The target, a DUF1292 domain-containing protein from Eubacterium, poses a mixed problem in recognition. Its site offers a β-strand whose backbone needs hydrogen-bond partners, beside nonpolar side chains that favor burial and acidic ones that are costly to take out of water. The binder facing this surface is a nanobody.

Target: MEQETVFVIMLKNKETGFLEKELGSLNINKNDEYIVNLFVLKEDDGEKLHLRISTDRDVEDWEYGAIFDNYNYDSYGDNVIEIDEIDNDYNPVWEIVIDYDDNLSVVEERVAEILDIHSNELKRVYEEIKDKESEYKND

Starting nanobody: QVQLVESGGGLVQPGGSLRLSCAASRSLLSLLLVGWYRQAPGKERESVASHFSTGITNYADSVKGRFTISRDNAKNTVYLQMNSLKPEDTAVYYCTTIDLERLIRSWGQGTQVTVSS

The two are predicted to dock like this:
């Protein structure tokens, strides 16, 4: 049985990049291994939660590009405001934006749904790319 | 997760002093925040003092001027100096950290402080 992980939601100052205020905590009991970190930014139209997620394991060098090339963003539908690929030296990382809500149970539900979509999509992608090593090797 | 071990609690008379220690299992330089919370019987856990990696410290109004948070990075240890103790300070005191990289909170097991005549 996996333990719950408590992620602290911090307000990030857009100009300095510093995390300056604790807004609350999320208890994530499934798929928390995908979470890199999260933070809130204030926008003109409200506070936005930025969630960074990655793979559930270290990937091979050839897999990095293959995963991004085969990841289907349509899986999220209207569940997210934005999802972007983040350039990273090691494993693929995505940044997802949703509306922040001071009712943290709402935020927890949305994050749980996003992680479920991500987990299922990664499983599909791993299967899709398993025969593509020669296409990406030596890049 | 960071392993945290508190020590230094005990029984003390009003007006007395105690110094709490919290040993961390990894470098304090890898942490965004170190701090102390307390929980009295029947009450919610409340923040007492915090020390950000930027050097900023914060204190609950009820302890300002009496309590001082500090750290020794070489020993990976966080301290809470508690002076002029009052019966209202009776609680279990918890060391807490938020790691810099993933923003995951860790808690110690707590140490009892009892202020009674």
């Amino acid at each position: 049985m996996e333990q719950e992980t408590v992620f602290v939601i911090m307000l990030k100052n857009k100009e300095t990049g510093f995390l300056e205020k604790e807004l609350g905590s999320l208890n994530i009991n499934k798929n928390d291994e995908y979470i890199v970190n999260l933070f809130v930014l204030k926008e003109d139209d409200g506070e936005k939660l930025h969630l960074r997620i990655s793979t559930d394991r270290d990937v091979e060098d050839w897999e990095y590009g293959a995963i991004f090339d085969n990841y289907n963003y349509d899986s999220y539908g209207d569940n997210v405001i934005e999802i972007d690929e983040i350039d990273n030296d090691y494993n693929p990382v995505w940044e997802i934006v949703i509306d922040y809500d001071d009712n943290l149970s709402v935020v927890e539900e949305r994050v749980a749904e996003i992680l479920d979509i991500h987990s299922n999509e990664l499983k599909r992608v791993y299967e899709e790319i398993k025969d593509k090593e020669s296409e990406y090797k030596n890049d | 997760q960071v392993q945290l071990v508190e020590s230094g609690g005990g029984l003390v008379q009003p007006g007395g002093s105690l110094r709490l220690s919290c040993a961390a299992s990894r470098s304090l330089l890898s942490l965004l925040l170190v701090g102390w919370y307390r929980q009295a019987p029947g009450k919610e856990r409340e923040s007492v003092a915090s020390h950000f990696s930027t050097g900023i410290t914060n204190y609950a109004d009820s302890v300002k001027g009496r309590f001082t948070i500090s750290r020794d990075n070489a020993k990976n240890t966080v301290y809470l100096q508690m002076n002029s103790l009052k019966p209202e300070d009776t609680a279990v005191y918890y060391c807490t950290t938020i790691d810099l990289e993933r923003l995951i909170r860790s808690w110690g097991q707590g140490t009892q402080v009892t202020v009674s005549s």

All structures and outcomes here are computed predictions, not measurements. Residues are numbered sequentially along each chain, not by an antibody scheme.

At the start, the binder's CDR3 loop lies along the target strand, with L103 and R105 making backbone hydrogen bonds to target V8 and V6, respectively. CDR1 and CDR2 add packing around target M10. Each mutant makes its swaps in the binder, starting from the best design so far.

## Mutant 1: E101R/R102Y

In CDR3, E101 grazes target V36 and N37, while R102 rests on target F7 and hydrogen-bonds to the backbone of target D32 and I35. Swap in E101R/R102Y and the nanobody ends up a weaker predicted binder than the start. No reliable pose emerges. Tyrosine probably cannot reproduce arginine's hydrogen bonding, though either swap may be responsible.

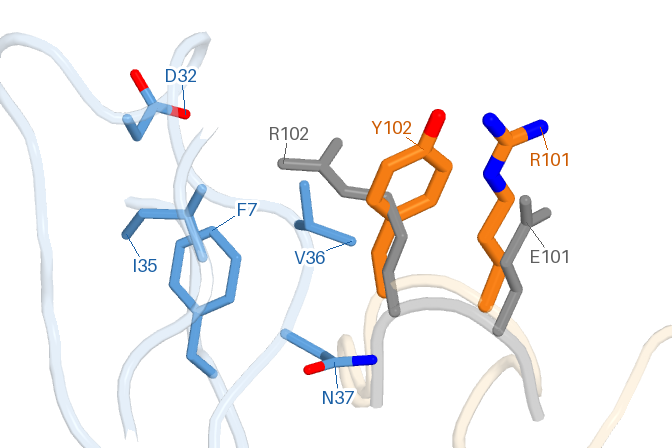
R102Y and E101R, with old side chains in gray and new ones in orange, beside target F7, D32, I35, V36 and N37 in blue. Only one of the repeated predictions is pictured each time, with dashes for its possible hydrogen bonds; the text counts only contacts that most of the models share.

## Mutant 2: S53N/L103F

S53 in CDR2 has no lasting target contact, and the side chain of L103 lies against target M10 and L19. The swaps render the binder far stickier in the prediction, and both are carried forward.

F103 keeps leucine's contacts and adds packing against target V8, N37 and L38, while N53 stays unengaged. Elsewhere, F52 reaches target E20, I98 meets target E22, and the backbone of E101 bonds to target N37. The larger ring plausibly fills the site better, although it is not tested alone.

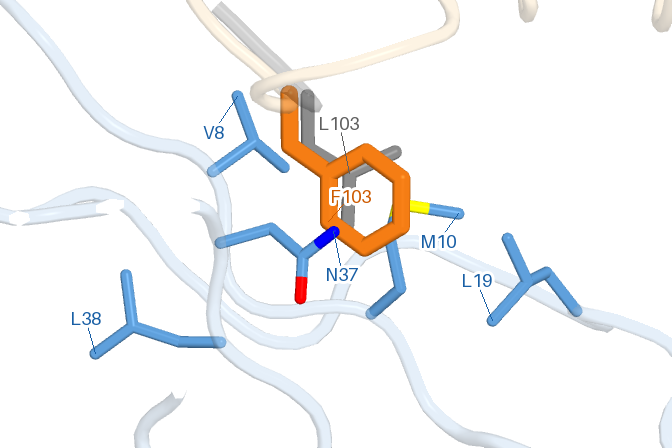
L103F among target V8, M10, L19, N37 and L38.

## Mutant 3: L33Y/R102F

L33 in CDR1 only brushes target E22. R102 lies on target F7 and V36 and bonds to the target backbone. With L33Y/R102F, the binder likely ranks far below the best design so far, and its placement is uncertain. Phenylalanine's side chain cannot donate hydrogen bonds, which may explain the drop, as may extra bulk at 33.

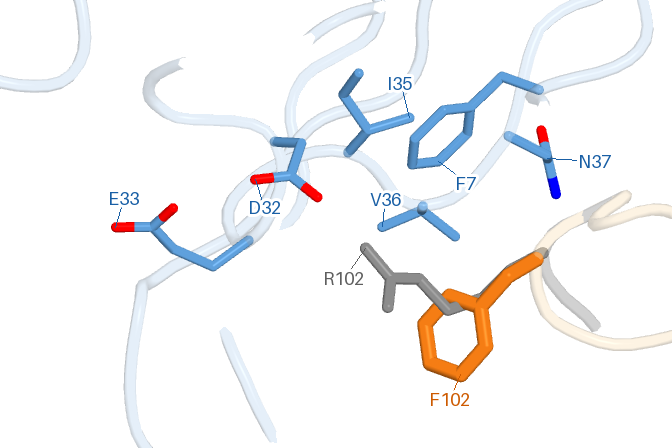
R102F near target F7, D32, I35 and V36.

## Mutant 4: F52W

F52 in CDR2 touches target M10 and E20. With F52W, the binder is predicted to outperform the best design so far, and the swap is kept. Tryptophan retains both partners and adds target L19 and K21. This lone swap earns the credit, probably because its broader ring covers more nonpolar surface, including the carbon stems of charged side chains.

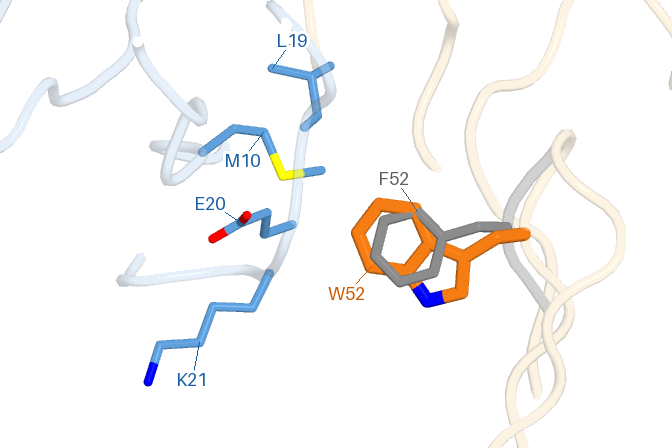
F52W beside target M10, L19, E20 and K21.

## Mutant 5: L32I/R105G

L32 in CDR1 sits against target M10 and L19. R105 packs against target V6 and V8 and forms a salt bridge with target E22. Swap in L32I/R105G and predicted binding ends up much weaker.

I32 keeps leucine's partners, but G105 retains only the backbone bond to target V6. W52 loses target L19, and W107 picks up target Q3. The missing salt bridge and packing, along with glycine's flexibility, are the likelier costs.

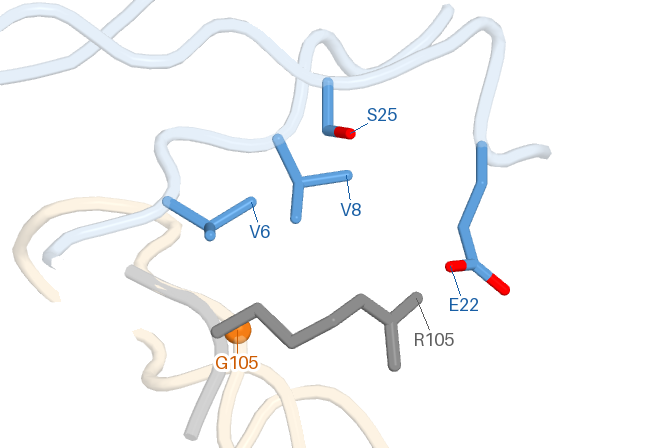
R105G with target V6, V8, E22 and S25.

## Mutant 6: E101I

E101 bonds to target N37 through its own backbone. E101I leaves the modelled binder about as sticky as before, and is not adopted. The bond persists, suggesting that the side chain matters little where the main chain makes the contact.

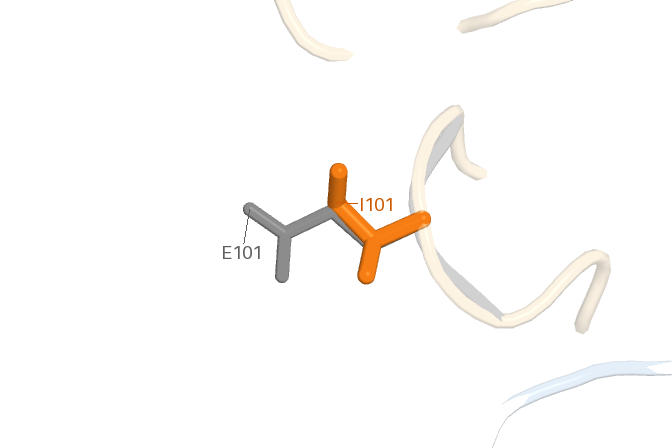
E101I, with no target residue near enough to be drawn.

## Mutant 7: L32Y/E101D/F103Y/I104L

L32 and F103 share target M10 and L19, E101 bonds to target N37, and I104 rests on target T5 and F7. With these swaps, the binder likely ranks far below the best design so far. No dependable pose is found, so contacts cannot identify the cause.

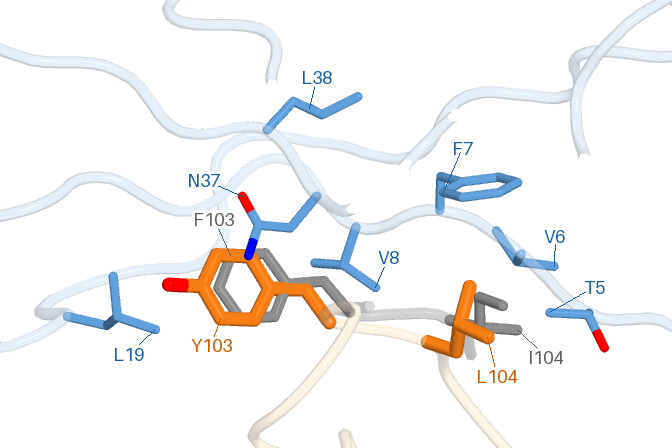
F103Y and I104L near target T5, F7, V8, L19, N37 and L38.

## Mutant 8: L32A/R102L

L32 covers target M10 and L19, while R102 reaches the backbone of target D32 and I35. This mutant is predicted to underperform the best design so far by a wide margin, and its position is unresolved. Alanine offers less packing surface and leucine lacks arginine's polar tip, so both could contribute.

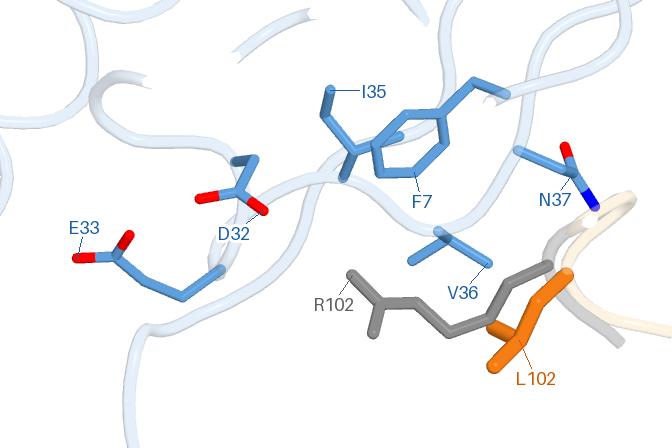
R102L near target F7, D32, I35 and V36.

## Mutant 9: E101D/R102V/F103Y/I104F

This run of CDR3 touches the target strand at T5, F7, V8 and M10, along with target L19, D32 and I35 through L38. Swap in all four and the nanobody ends up a far weaker predicted binder, without a credible pose. Losing arginine's hydrogen bonds is one possible cause among several.

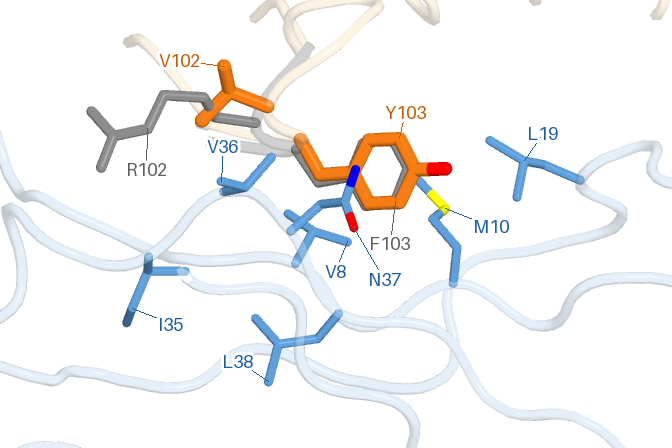
F103Y and R102V with target V8, M10, L19 and I35 through L38.

## Mutant 10: L32I/F103I

Both old residues touch target M10 and L19, and F103 also meets target V8, N37 and L38. L32I/F103I renders the modelled binder much less sticky.

Neither isoleucine reaches target M10. I103 keeps its backbone bond but loses target N37 and L38, and I98, R102 and R105 each shed some packing. Isoleucine, branched close to the backbone, seems to lack the reach needed here.

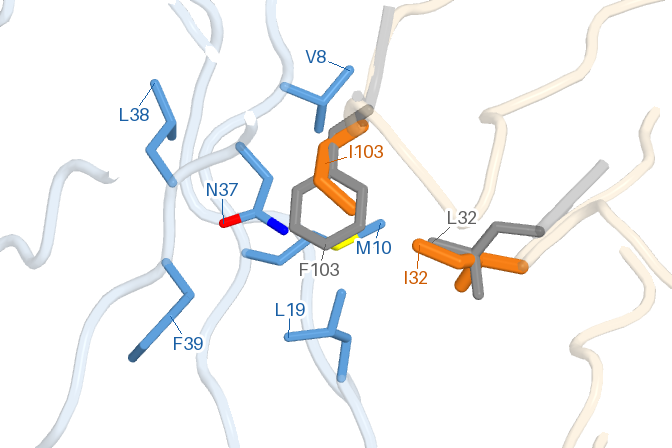
F103I and L32I beside target V8, M10, L19, N37 and L38.

## Mutant 11: I98K/F103M

I98 in CDR3 contacts target V8, M10 and E22, sharing the nonpolar patch with F103. With I98K/F103M, the binder likely ranks far below the best design so far. It cannot be placed reliably. Lysine may bring a charge into greasy surroundings, while methionine gives up a rigid ring.

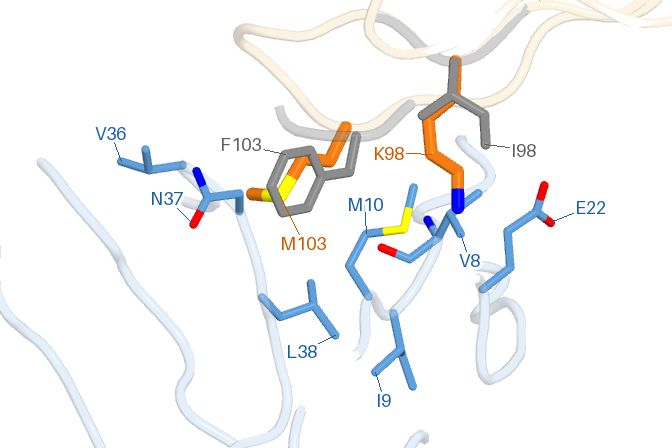
F103M and I98K laid onto the earlier design's pose, near target V8, M10, E22, N37 and L38.

## Mutant 12: T54D/I56V/E101Y/F103W

T54 and I56 in CDR2 make no persistent contact. E101 bonds to target N37, and F103 spans target V8, M10, L19, N37 and L38. The mutant is predicted to outperform the best design so far, and all four swaps are carried forward.

W103 keeps the backbone bond to target V8 but trades packing there for target F39. Y101 preserves its backbone bond, and D54 and V56 remain unengaged. L32 loses target M10, and W52 loses target L19 and E20. Tryptophan's longer reach may account for the gain, but no mutant isolates it.

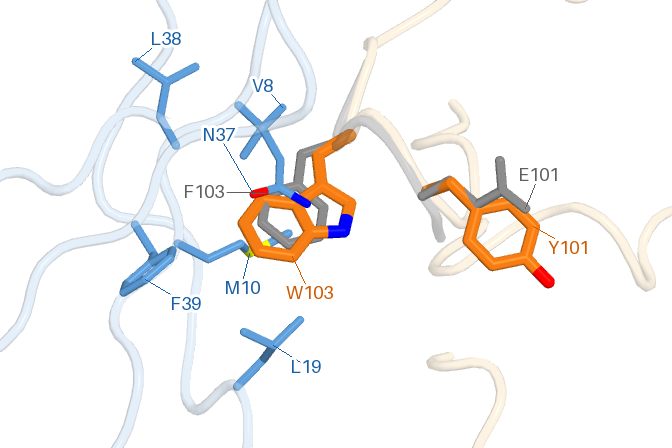
F103W and E101Y among target V8, M10, L19, N37, L38 and F39.

## Mutant 13: N53I/N58E/W103L/I104P

N53 and N58 in CDR2 have no stable partners. W103 covers the nonpolar patch, and I104 lies on target T5 and F7. These swaps leave predicted binding far weaker, with no trustworthy pose. Leucine is much smaller than tryptophan, and proline may distort the backbone between the residues that pair with the target strand.

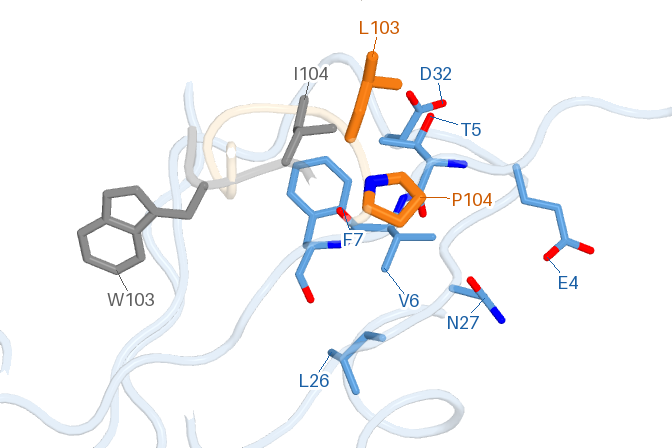
W103L and I104P laid onto the earlier design's pose, near target E4, T5, V6 and F7.

## Mutant 14: W103Y/R105L

W103 reaches target F39, while R105 touches target V6 and V8 and pairs with target E22. W103Y/R105L renders the binder far less sticky in the prediction.

The backbone bonds survive, but Y103 exchanges target F39 for V8, and L105 loses target V8 and the salt bridge. I98 slips off target M10, although L32 and W52 regain earlier contacts. Strand pairing apparently cannot compensate for a smaller ring and a lost charge together.

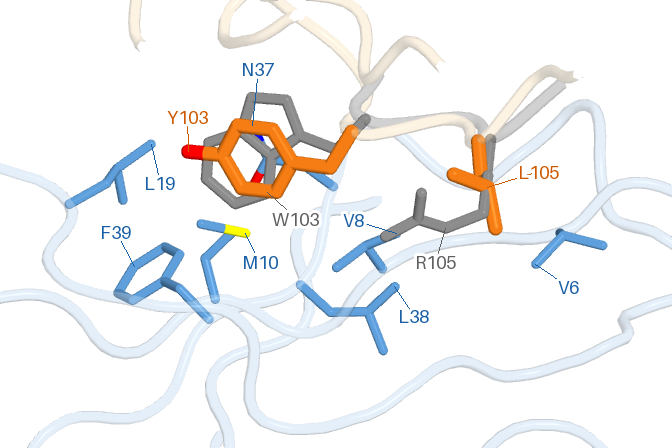
W103Y and R105L with target V6, V8, M10, L19 and F39.

## Mutant 15: L33G/Y101I/R102S/R105Y

L33 skims target E22, and Y101 bonds to target N37. R102 holds the backbone of target D32 and I35, and R105 bridges to target E22. With these swaps, the binder likely ranks far below the best design so far. No clear pose results, and removal of both arginines is a plausible but unproven cause.

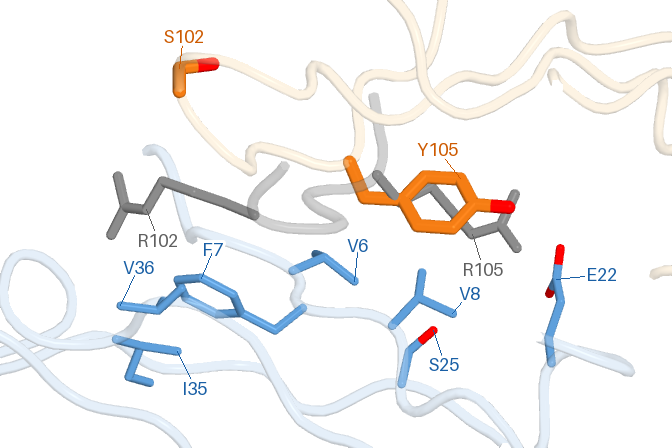
R102S and R105Y laid onto the earlier design's pose, near target V6, F7, V8, E22, I35 and V36.

## What the site favors

The best design overall is mutant 12, which carries F52W/S53N/T54D/I56V/E101Y/L103W relative to the start. It is predicted to bind far better than the start, with a confidently modelled interface.

Final nanobody: QVQLVESGGGLVQPGGSLRLSCAASRSLLSLLLVGWYRQAPGKERESVASHWNDGVTNYADSVKGRFTISRDNAKNTVYLQMNSLKPEDTAVYYCTTIDLYRWIRSWGQGTQVTVSS

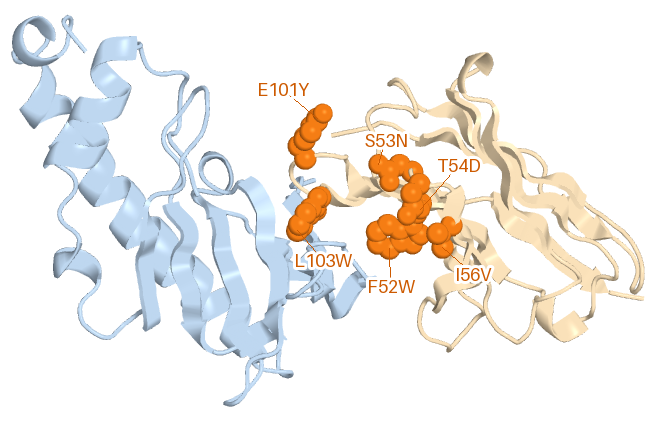
The final complex, with the target in pale blue, the binder in pale orange and side chains that differ from the start as orange spheres.

The predictions favor a CDR3 whose backbone at 103 and 105 pairs with target V8 and V6. Around that pairing, they favor large aromatic side chains: phenylalanine or tryptophan at 103, over target M10, L19 and L38, and tryptophan at 52, the only gain traced to a single swap. They also favor arginine at 102, for the backbone of target D32 and I35, and at 105, for target E22. The binder's L32, I98 and I104 supply the surrounding nonpolar packing, while 101 accepts glutamate, isoleucine or tyrosine.

The changes to avoid are inferred from combined swaps, so each is tentative. The predictions disfavor replacing either arginine, putting an aliphatic residue or tyrosine at 103, adding a charge at 98, and interrupting the paired strand with proline.